Q: A phenylalanine sits among the polar side chains of a helix in ComYC, a Staphylococcus protein, and a nanobody is modelled against it.

The target, possibly one domain of the protein, is: MTTLILALLPTILKLTSFYLNTAQNNEDIQFEFFRRDLLKEKMTTQNNYEIENAYTIKLKKDKDVIRYIYKNRKIYKNINQKGNITLLNHVLSTRILKTNDNIVKLLITTGETNDEHKEILFI

The starting nanobody is: QVQLVESGGGLVQVGGSLRLSCVVSGSIDSNYYMGWYRQAPGKRREMVADINNAGELYYAGSVKGRFTISRDNAKKTSYLQMNNVKPEDTGVYYCRLIDEETYWGQGTQVTVSS

Folding the sequences together gives this model.
């Protein structure tokens, strides 16, 4: 028993490290993708967006209505209320603040209760 | 049950071209994004190109003008055309699909040699 456990420990540690590194990399990818997607839509809609409610940013793009929605610890994008594309997971909170008439500050907290990451986006 | 299978990787000389394919099997929503990411040894995985459900394209600055992403919705396939490849393009290329869930392929190796 003890010898088998000691023989497996290096393998278990390598697998654990791989899993943790992959999870962190995926979170970074998700946030960067969400950031780019939102800023691209804002730019292509010529800043024609509105804060629909405390949890929703709405953009009108030609014939489409695009929404970014915080709900159930996730940020979703939907198009014409069809299908939800999950852009960000593990979202603990969001806050939409106006800093002046033309600039909106998004405060987004992601991660776990004991390991939070705070992100700020200006749109 | 959704699976992404990459193919088309291999050895390519500097300045050459390579075409990667990613085939999606299983049931997915009608609205989804597909993309290509890469990871070089010792580096974090980074975005290479993405295409959304409306056909809008995103490229990393390092590949813009050299790489082209496309997709064939009938075949549920994404393509990455890599032209004028450079040594820094070496790495494992991963296909990614996002609908309500996120799916990754197992990766395909691209090696650029002089």
């Amino acid at each position: 028993m003890t010898t088998l456990i000691l023989a497996l420990l290096p393998t278990i540690l390598k697998l654990t490290s791989f899993y943790l590194n992959t999870a962190q990399n995926n979170e970074d990818i998700q946030f960067e993708f969400f950031r780019r997607d939102l800023l691209k839509e804002k730019m292509t809609t010529q800043n024609n967006y509105e804060i629909e409610n405390a949890y929703t940013i709405k953009l009108k793009k030609d014939k489409d209505v695009i929404r970014y929605i915080y709900k159930n610890r996730k940020i979703y994008k939907n198009i014409n209320q069809k299908g939800n594309i999950t852009l960000l997971n593990h979202v603990l909170s969001t806050r939409i603040l106006k800093t002046n008439d033309n600039i909106v500050k998004l405060l987004i907290t992601t991660g776990e209760t004991n390991d939070e990451h705070k992100e700020i986006l200006f749109i | 049950q959704v699976q992404l299978v990459e193919s088309g990787g291999g050895l390519v000389q500097v300045g050459g071209s390579l075409r990667l394919s990613c085939v999606v099997s299983g049931s997915i929503d009608s609205n989804y994004y597909m993309g290509w990411y890469r990871q070089a040894p010792g580096k974090r995985r980074e975005m290479v190109a993405d295409i959304n459900n409306a056909g809008e394209l995103y490229y990393a600055g390092s590949v813009k003008g050299r790489f082209t992403i496309s997709r064939d919705n009938a075949k549920k396939t994404s393509y990455l055309q890599m032209n004028n490849v450079k040594p820094e393009d070496t790495g494992v290329y991963y296909c990614r699909l996002i609908d309500e869930e996120t799916y990754w392929g197992q990766g395909t190796q691209v090696t650029v040699s002089s």

How do they meet?

A: Binder Tyr33, Asp50, Arg96 and Ile98 surround that residue, target Phe33. The nanobody's framework covers target Ile29, and CDR3 pairs with a target strand at Thr86. Numbering is sequential along each chain, not an antibody scheme. All structures and binding effects here are computed, not measured in a laboratory. Each substitution is made in the nanobody and judged against the reference, the best design so far.

Q: Asn52, in CDR2, has no steady target contact. What does Asn52His do to binding?

A: It greatly strengthens predicted binding and becomes the reference. His52 packs against target Phe33 and Asp37 and hydrogen-bonds to Asp37, while binder Tyr33 stops packing on Asp37. A polar ring probably suits a spot where aromatic and acidic groups sit together.

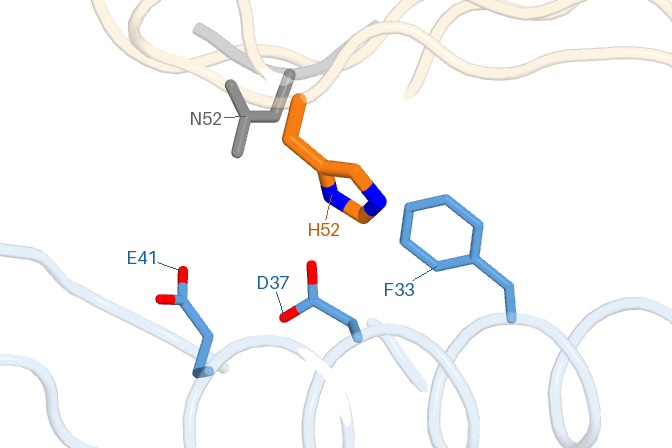
Asn52His near target Phe33, Asp37 and Glu41, with the old side chain gray, the new one orange and target residues blue. Each close-up shows one of several predicted models, with close polar atoms joined by dashes; the text counts only contacts that most of the models share.

Q: Arg96, in CDR3, rests against target Phe33. What is the net effect of Arg96Ile?

A: A predicted net loss, so Arg96 stays. Ile96 makes no steady contact. Despite a few new contacts elsewhere, binder Asp50 and His52 both come off target Phe33. The long arginine may help organize the side chains around that ring.

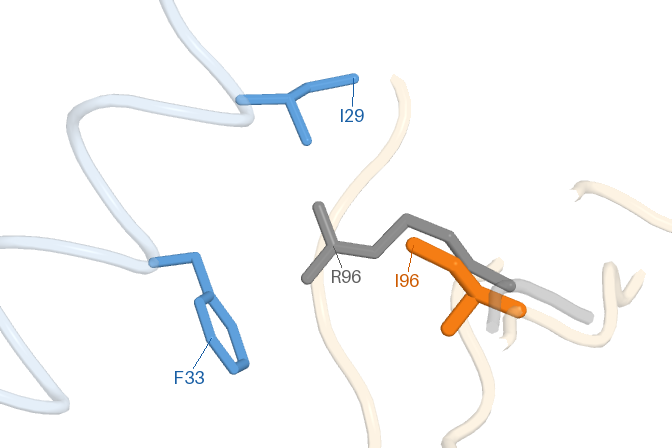
Arg96Ile with target Ile29 and Phe33.

Q: Tyr33, in CDR1, packs on target Phe33, Lys77 and Ile85 and hydrogen-bonds to Lys77. Is the Tyr33Phe variant a poorer binder?

A: Yes, it is predicted to be far poorer, with no reliable placement on the target. Only the hydroxyl is removed, which suggests that its bond to Lys77 helps anchor the ring.

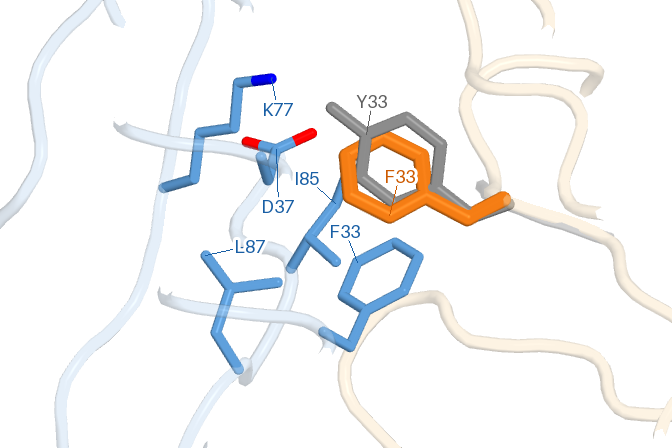
Tyr33Phe laid onto the reference pose, with target Phe33, Asp37, Lys77 and Ile85.

Q: Asp99, in CDR3, shares a backbone hydrogen bond with target Thr86. Would you keep Asp99Tyr or drop it?

A: Keep it; predicted binding improves, making this the reference. The backbone bond persists. Binder Glu101 gains a salt bridge to target Lys74 and binder Arg96 reaches target Ile29, while contacts with target Lys82, Asn84 and Ile85 are lost. Tyrosine adds no steady contact itself, so the gain may come from the loop resettling with one fewer negative charge.

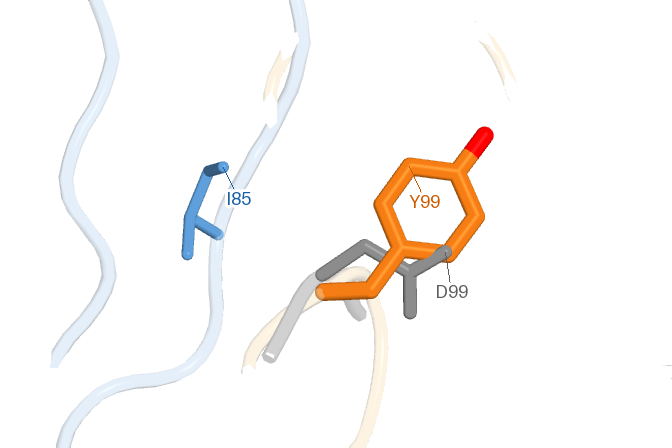
Asp99Tyr beside target Ile85.

Q: Tyr99 holds that same backbone bond. How would Tyr99Trp change engagement with the target?

A: It leaves modelled engagement about the same, and Tyr99 stays. Trp99 also bonds to target Thr86 through its backbone, and the larger ring appears to add nothing.

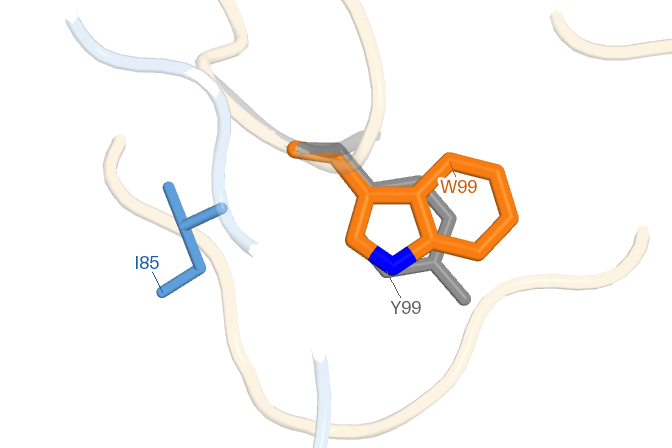
Tyr99Trp beside target Ile85.

Q: Asp50, in CDR2, touches target Phe33 and now forms a salt bridge with target Arg36. Is Asp50Gly worth it?

A: Probably not; binding is predicted to fall sharply, and no dependable complex emerges. Glycine offers neither packing nor a charge to meet Arg36, and both losses may matter.

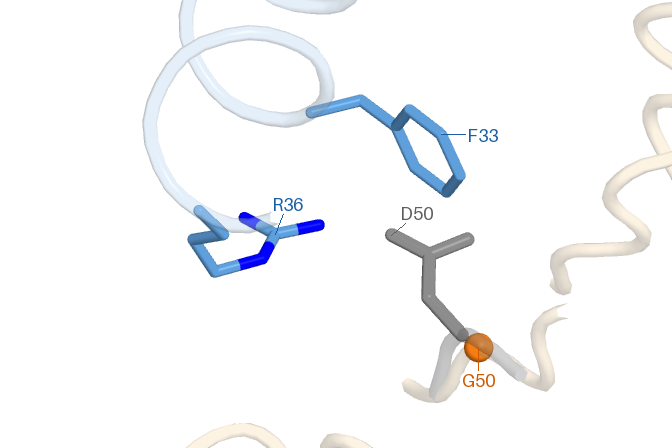
Asp50Gly laid onto the reference pose, with target Phe33 and Arg36.

Q: In this reference, Tyr33 lies against target Phe33 and Ile85 and bonds to Lys77. What does Tyr33Arg do?

A: It greatly weakens predicted binding, leaving the pose uncertain. Arginine can donate hydrogen bonds, but it would replace the ring with a positive charge beside Lys77, probably a poor match.

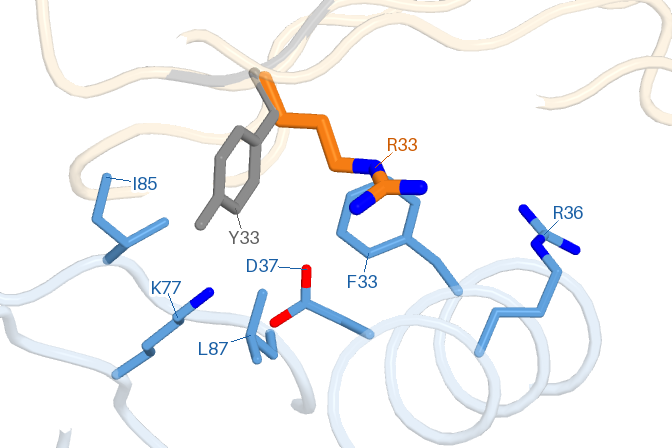
Tyr33Arg laid onto the reference pose, with target Phe33, Arg36, Asp37, Lys77 and Ile85.

Q: What is the net effect of Tyr33Ala, at that same position between target Phe33, Lys77 and Ile85?

A: A large predicted loss. The nanobody docks differently, with Ala33 against target Ser93. A methyl group presumably cannot span the original site.

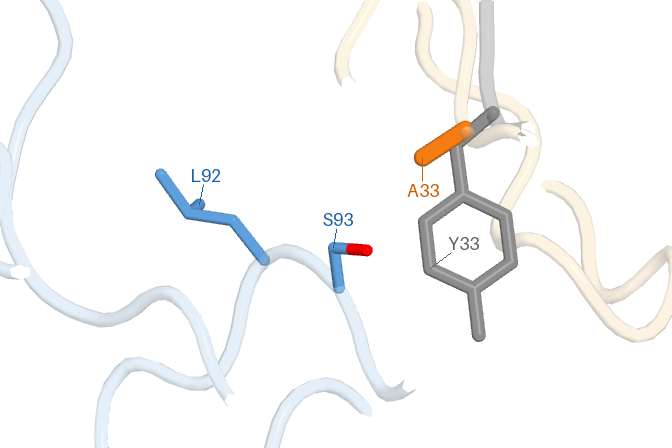
Tyr33Ala near target Leu92 and Ser93, with the old binder laid onto the new pose.

Q: Tyr33 and Asp50 both touch target Phe33, and they bond to target Lys77 and Arg36 respectively. Is Tyr33Glu/Asp50Tyr a poorer binder?

A: Yes, far poorer in the prediction, with no trustworthy pose. Glutamate might pair with Lys77 but lacks a ring, while tyrosine removes the charge facing Arg36. Their shares of the loss cannot be separated.

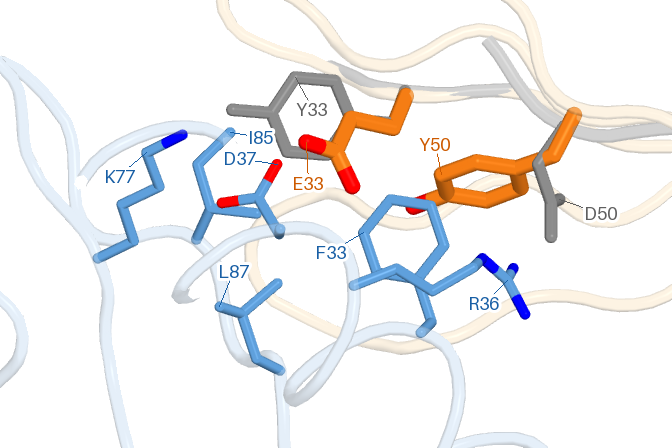
Tyr33Glu/Asp50Tyr laid onto the reference pose, with target Phe33, Arg36, Lys77 and Ile85.

Q: Asp50 meets target Phe33 and Arg36, and Arg96 lies on target Ile29. Would you keep Asp50Gly/Arg96Glu?

A: Drop it; predicted binding suffers badly, and the placement is unreliable. Asp50Gly alone already does that, so this round says little about Glu96.

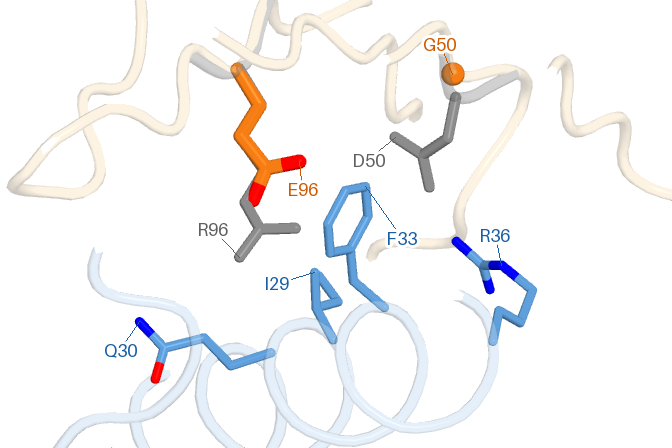
Asp50Gly/Arg96Glu laid onto the reference pose, with target Ile29, Gln30, Phe33 and Arg36.

Q: His52 now packs on target Phe33, Arg36 and Asp37, hydrogen-bonding to the latter two. How would His52Asn change engagement?

A: It weakens modelled engagement, so His52 stays. Asn52 has no steady contact, and binder Arg96 leaves target Ile29. Binder Tyr33 picks up target Asp37, apparently without making up for the histidine's reach and packing. This agrees with the first round.

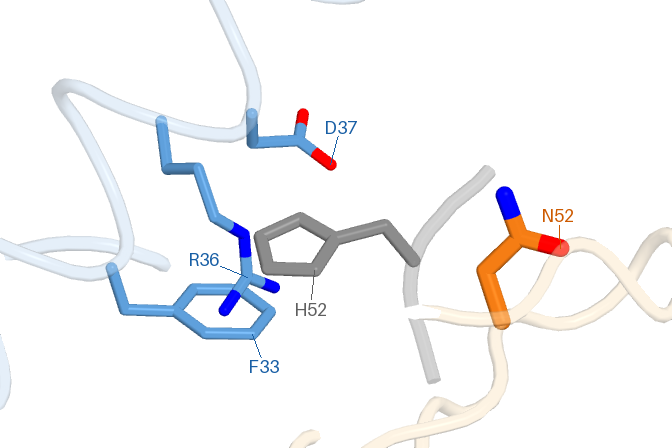
His52Asn with target Phe33, Arg36 and Asp37.

Q: Gly55, in CDR2, makes no steady contact, and Thr102, in CDR3, hydrogen-bonds to target Gln30. Is Gly55Asp/Thr102Ile worth it?

A: Probably, yes. A gain in binding is predicted, and the pair enters the reference. Ile102 trades the hydrogen bond for packing on target Gln30 and Thr86, Asp55 stays out of steady contact, and binder Arg96 comes off target Ile29. Added nonpolar packing is a plausible cause, but neither substitution is tried alone.

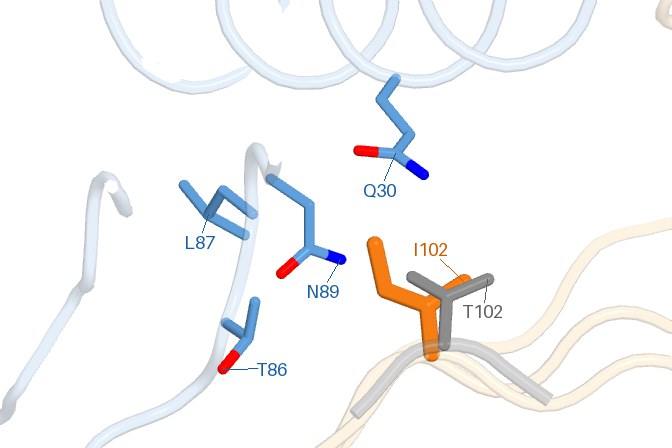
Thr102Ile with target Gln30, Thr86, Leu87 and Asn89.

Q: His52 still meets target Phe33, Arg36 and Asp37, and the backbone of Glu100, in CDR3, bonds to target Thr86. What does His52Asn/Glu100Gln do?

A: It weakens predicted binding and is set aside. Gln100 keeps the backbone bond, while Asn52 again loses the histidine's contacts. The earlier His52Asn result could account for this, leaving the effect of Gln100 unclear.

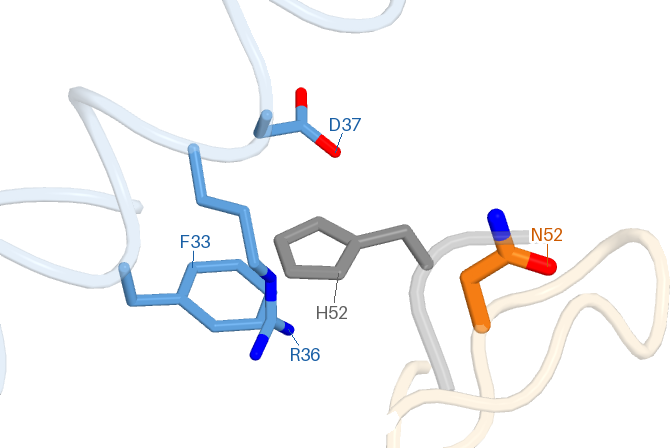
His52Asn with target Phe33, Arg36 and Asp37.

Q: Tyr58, in CDR2, packs on target Arg36, which His52 also holds along with Phe33 and Asp37. What is the net effect of His52Asp/Tyr58Leu?

A: A large net loss is predicted. Leu58 still touches Arg36, but Asp52 exchanges the histidine's contacts for a salt bridge to target Lys40. Binder Asp50 leaves target Phe33, and binder Tyr33 bonds to target Asp37. Thinner packing on Phe33 may be responsible, though the leucine could also contribute.

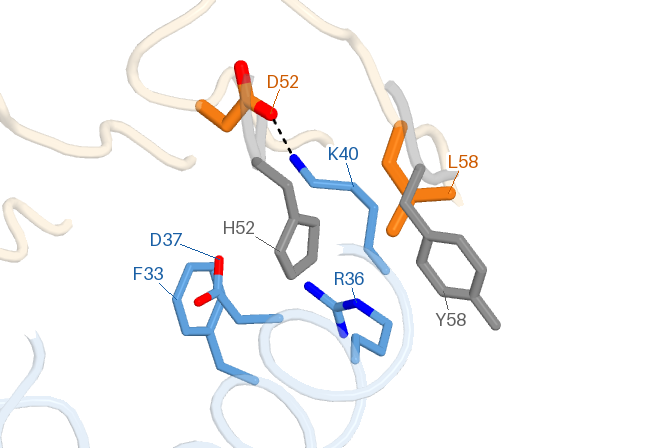
His52Asp/Tyr58Leu with target Phe33, Arg36, Asp37 and Lys40.

Q: Tyr33 retains its contacts with target Phe33, Lys77 and Ile85. Is Tyr33Arg a poorer binder than the present reference?

A: Yes, it is again predicted to be much poorer, without a credible pose. Asp55 and Ile102 do not appear to compensate for the missing tyrosine.

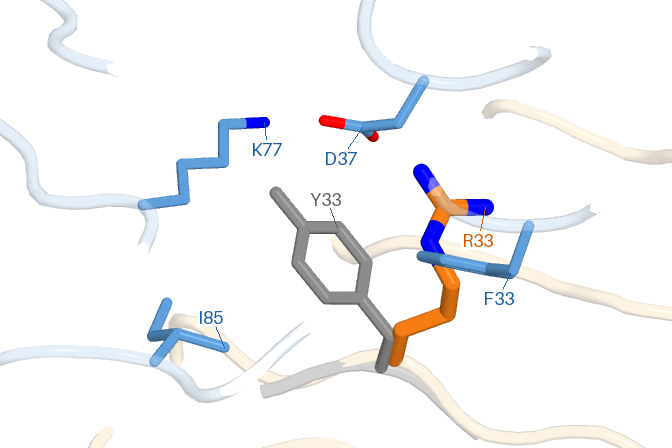
Tyr33Arg laid onto the reference pose, with target Phe33, Asp37, Lys77 and Ile85.

Q: Would you keep Tyr33His, which puts another ring where tyrosine meets those three target residues?

A: Drop it; predicted binding suffers heavily. His33 touches target Phe33 but neither Lys77 nor Ile85. The pose shifts, binder Asp50 and His52 lose their bonds to target Arg36, and His52 leaves Phe33. Histidine is probably too short to stand in for tyrosine.

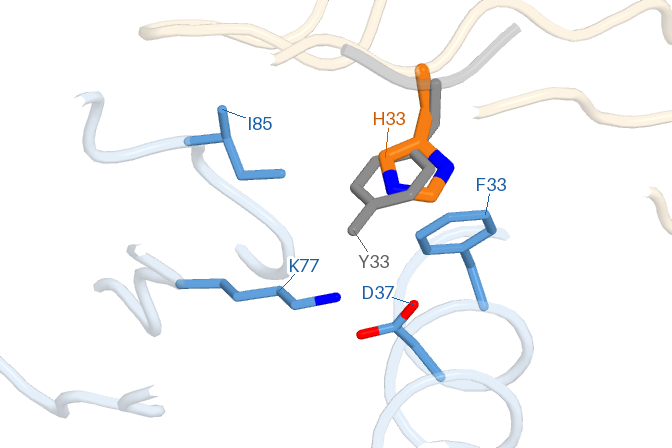
Tyr33His with target Phe33, Asp37, Lys77 and Ile85.

Q: Asp50 contacts target Phe33 and Arg36, and Tyr99 pairs with the backbone of target Thr86. How would Asp50Pro/Tyr99Leu change engagement?

A: It greatly weakens modelled engagement. Pro50 still touches Phe33 and Leu99 keeps the backbone bond, but the salt bridge disappears and binder His52 loses Phe33 and Arg36. New contacts, including binder Met47 on Arg36, do not offset this. Losing Asp50 is the likelier cause, given Asp50Gly, although Leu99 is not tried alone.

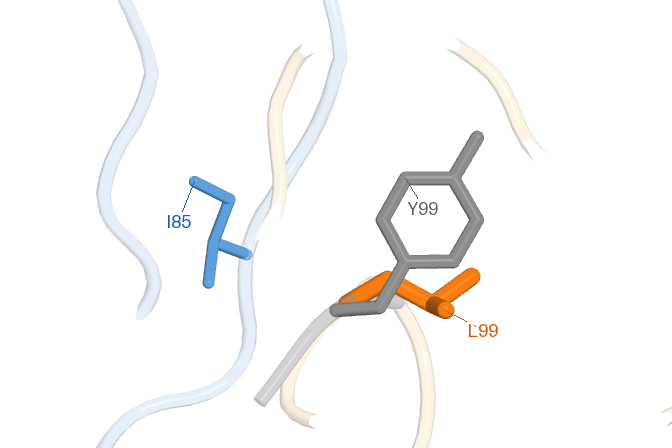
Tyr99Leu beside target Ile85.

Q: Is Tyr33Lys worth it, where tyrosine packs on target Phe33 and Ile85 and bonds to Lys77?

A: Probably not; a steep fall in binding is predicted, with no convincing pose. Like arginine, lysine would remove the ring and bring a positive charge toward Lys77.

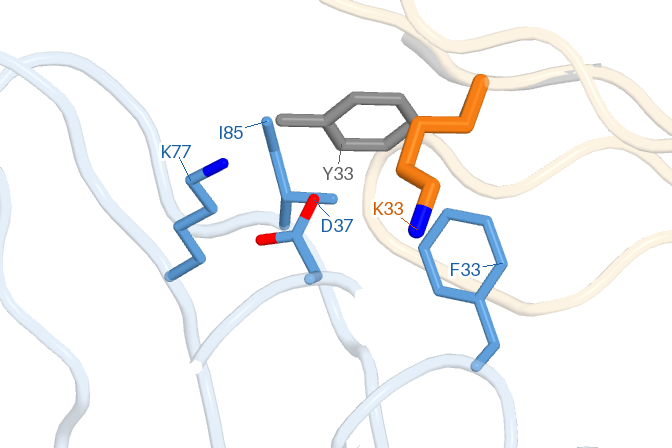
Tyr33Lys laid onto the reference pose, with target Phe33, Asp37, Lys77 and Ile85.

Q: Which design comes out best overall?

A: The one carrying Asn52His/Gly55Asp/Asp99Tyr/Thr102Ile. It is predicted to bind far better than the start, with a confidently modelled interface.

Its sequence is: QVQLVESGGGLVQVGGSLRLSCVVSGSIDSNYYMGWYRQAPGKRREMVADIHNADELYYAGSVKGRFTISRDNAKKTSYLQMNNVKPEDTGVYYCRLIYEEIYWGQGTQVTVSS

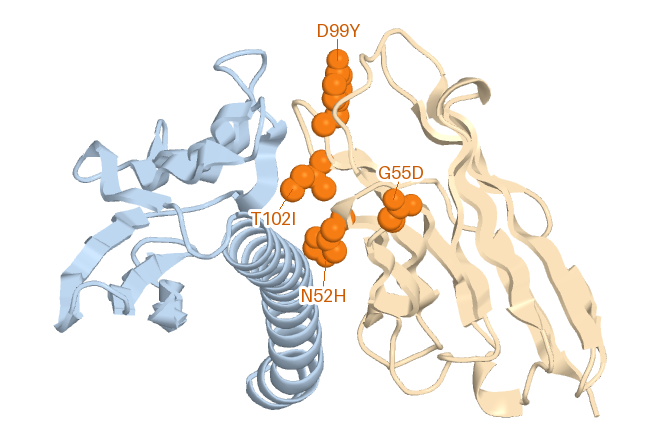
The whole final complex, with the target pale blue, the binder pale orange and side chains that differ from the start as orange spheres.

Q: What does this target want from a binder?

A: The predictions favor surrounding target Phe33 with side chains that also satisfy its polar neighbors. In the binder, that means Tyr33, whose ring packs while its hydroxyl reaches target Lys77; an acidic Asp50 facing target Arg36; and His52, a polar ring bonding to target Arg36 and Asp37. Binder Arg96 is preferred over isoleucine, despite having no steady contact in the final model.

Along the strand, they favor backbone bonds from binder positions 99 and 100 to target Thr86, with tyrosine or tryptophan at 99. Binder Glu101 pairs with target Lys74, and nonpolar Ile102 is favored, at least alongside Asp55. In the framework, Tyr37, Arg45 and Trp104 cover target Ile29 and Arg44 pairs with target Asp28, though none is varied.

They argue against replacing binder Tyr33, even with phenylalanine, removing the acid at position 50, or giving up His52 for a smaller polar side chain.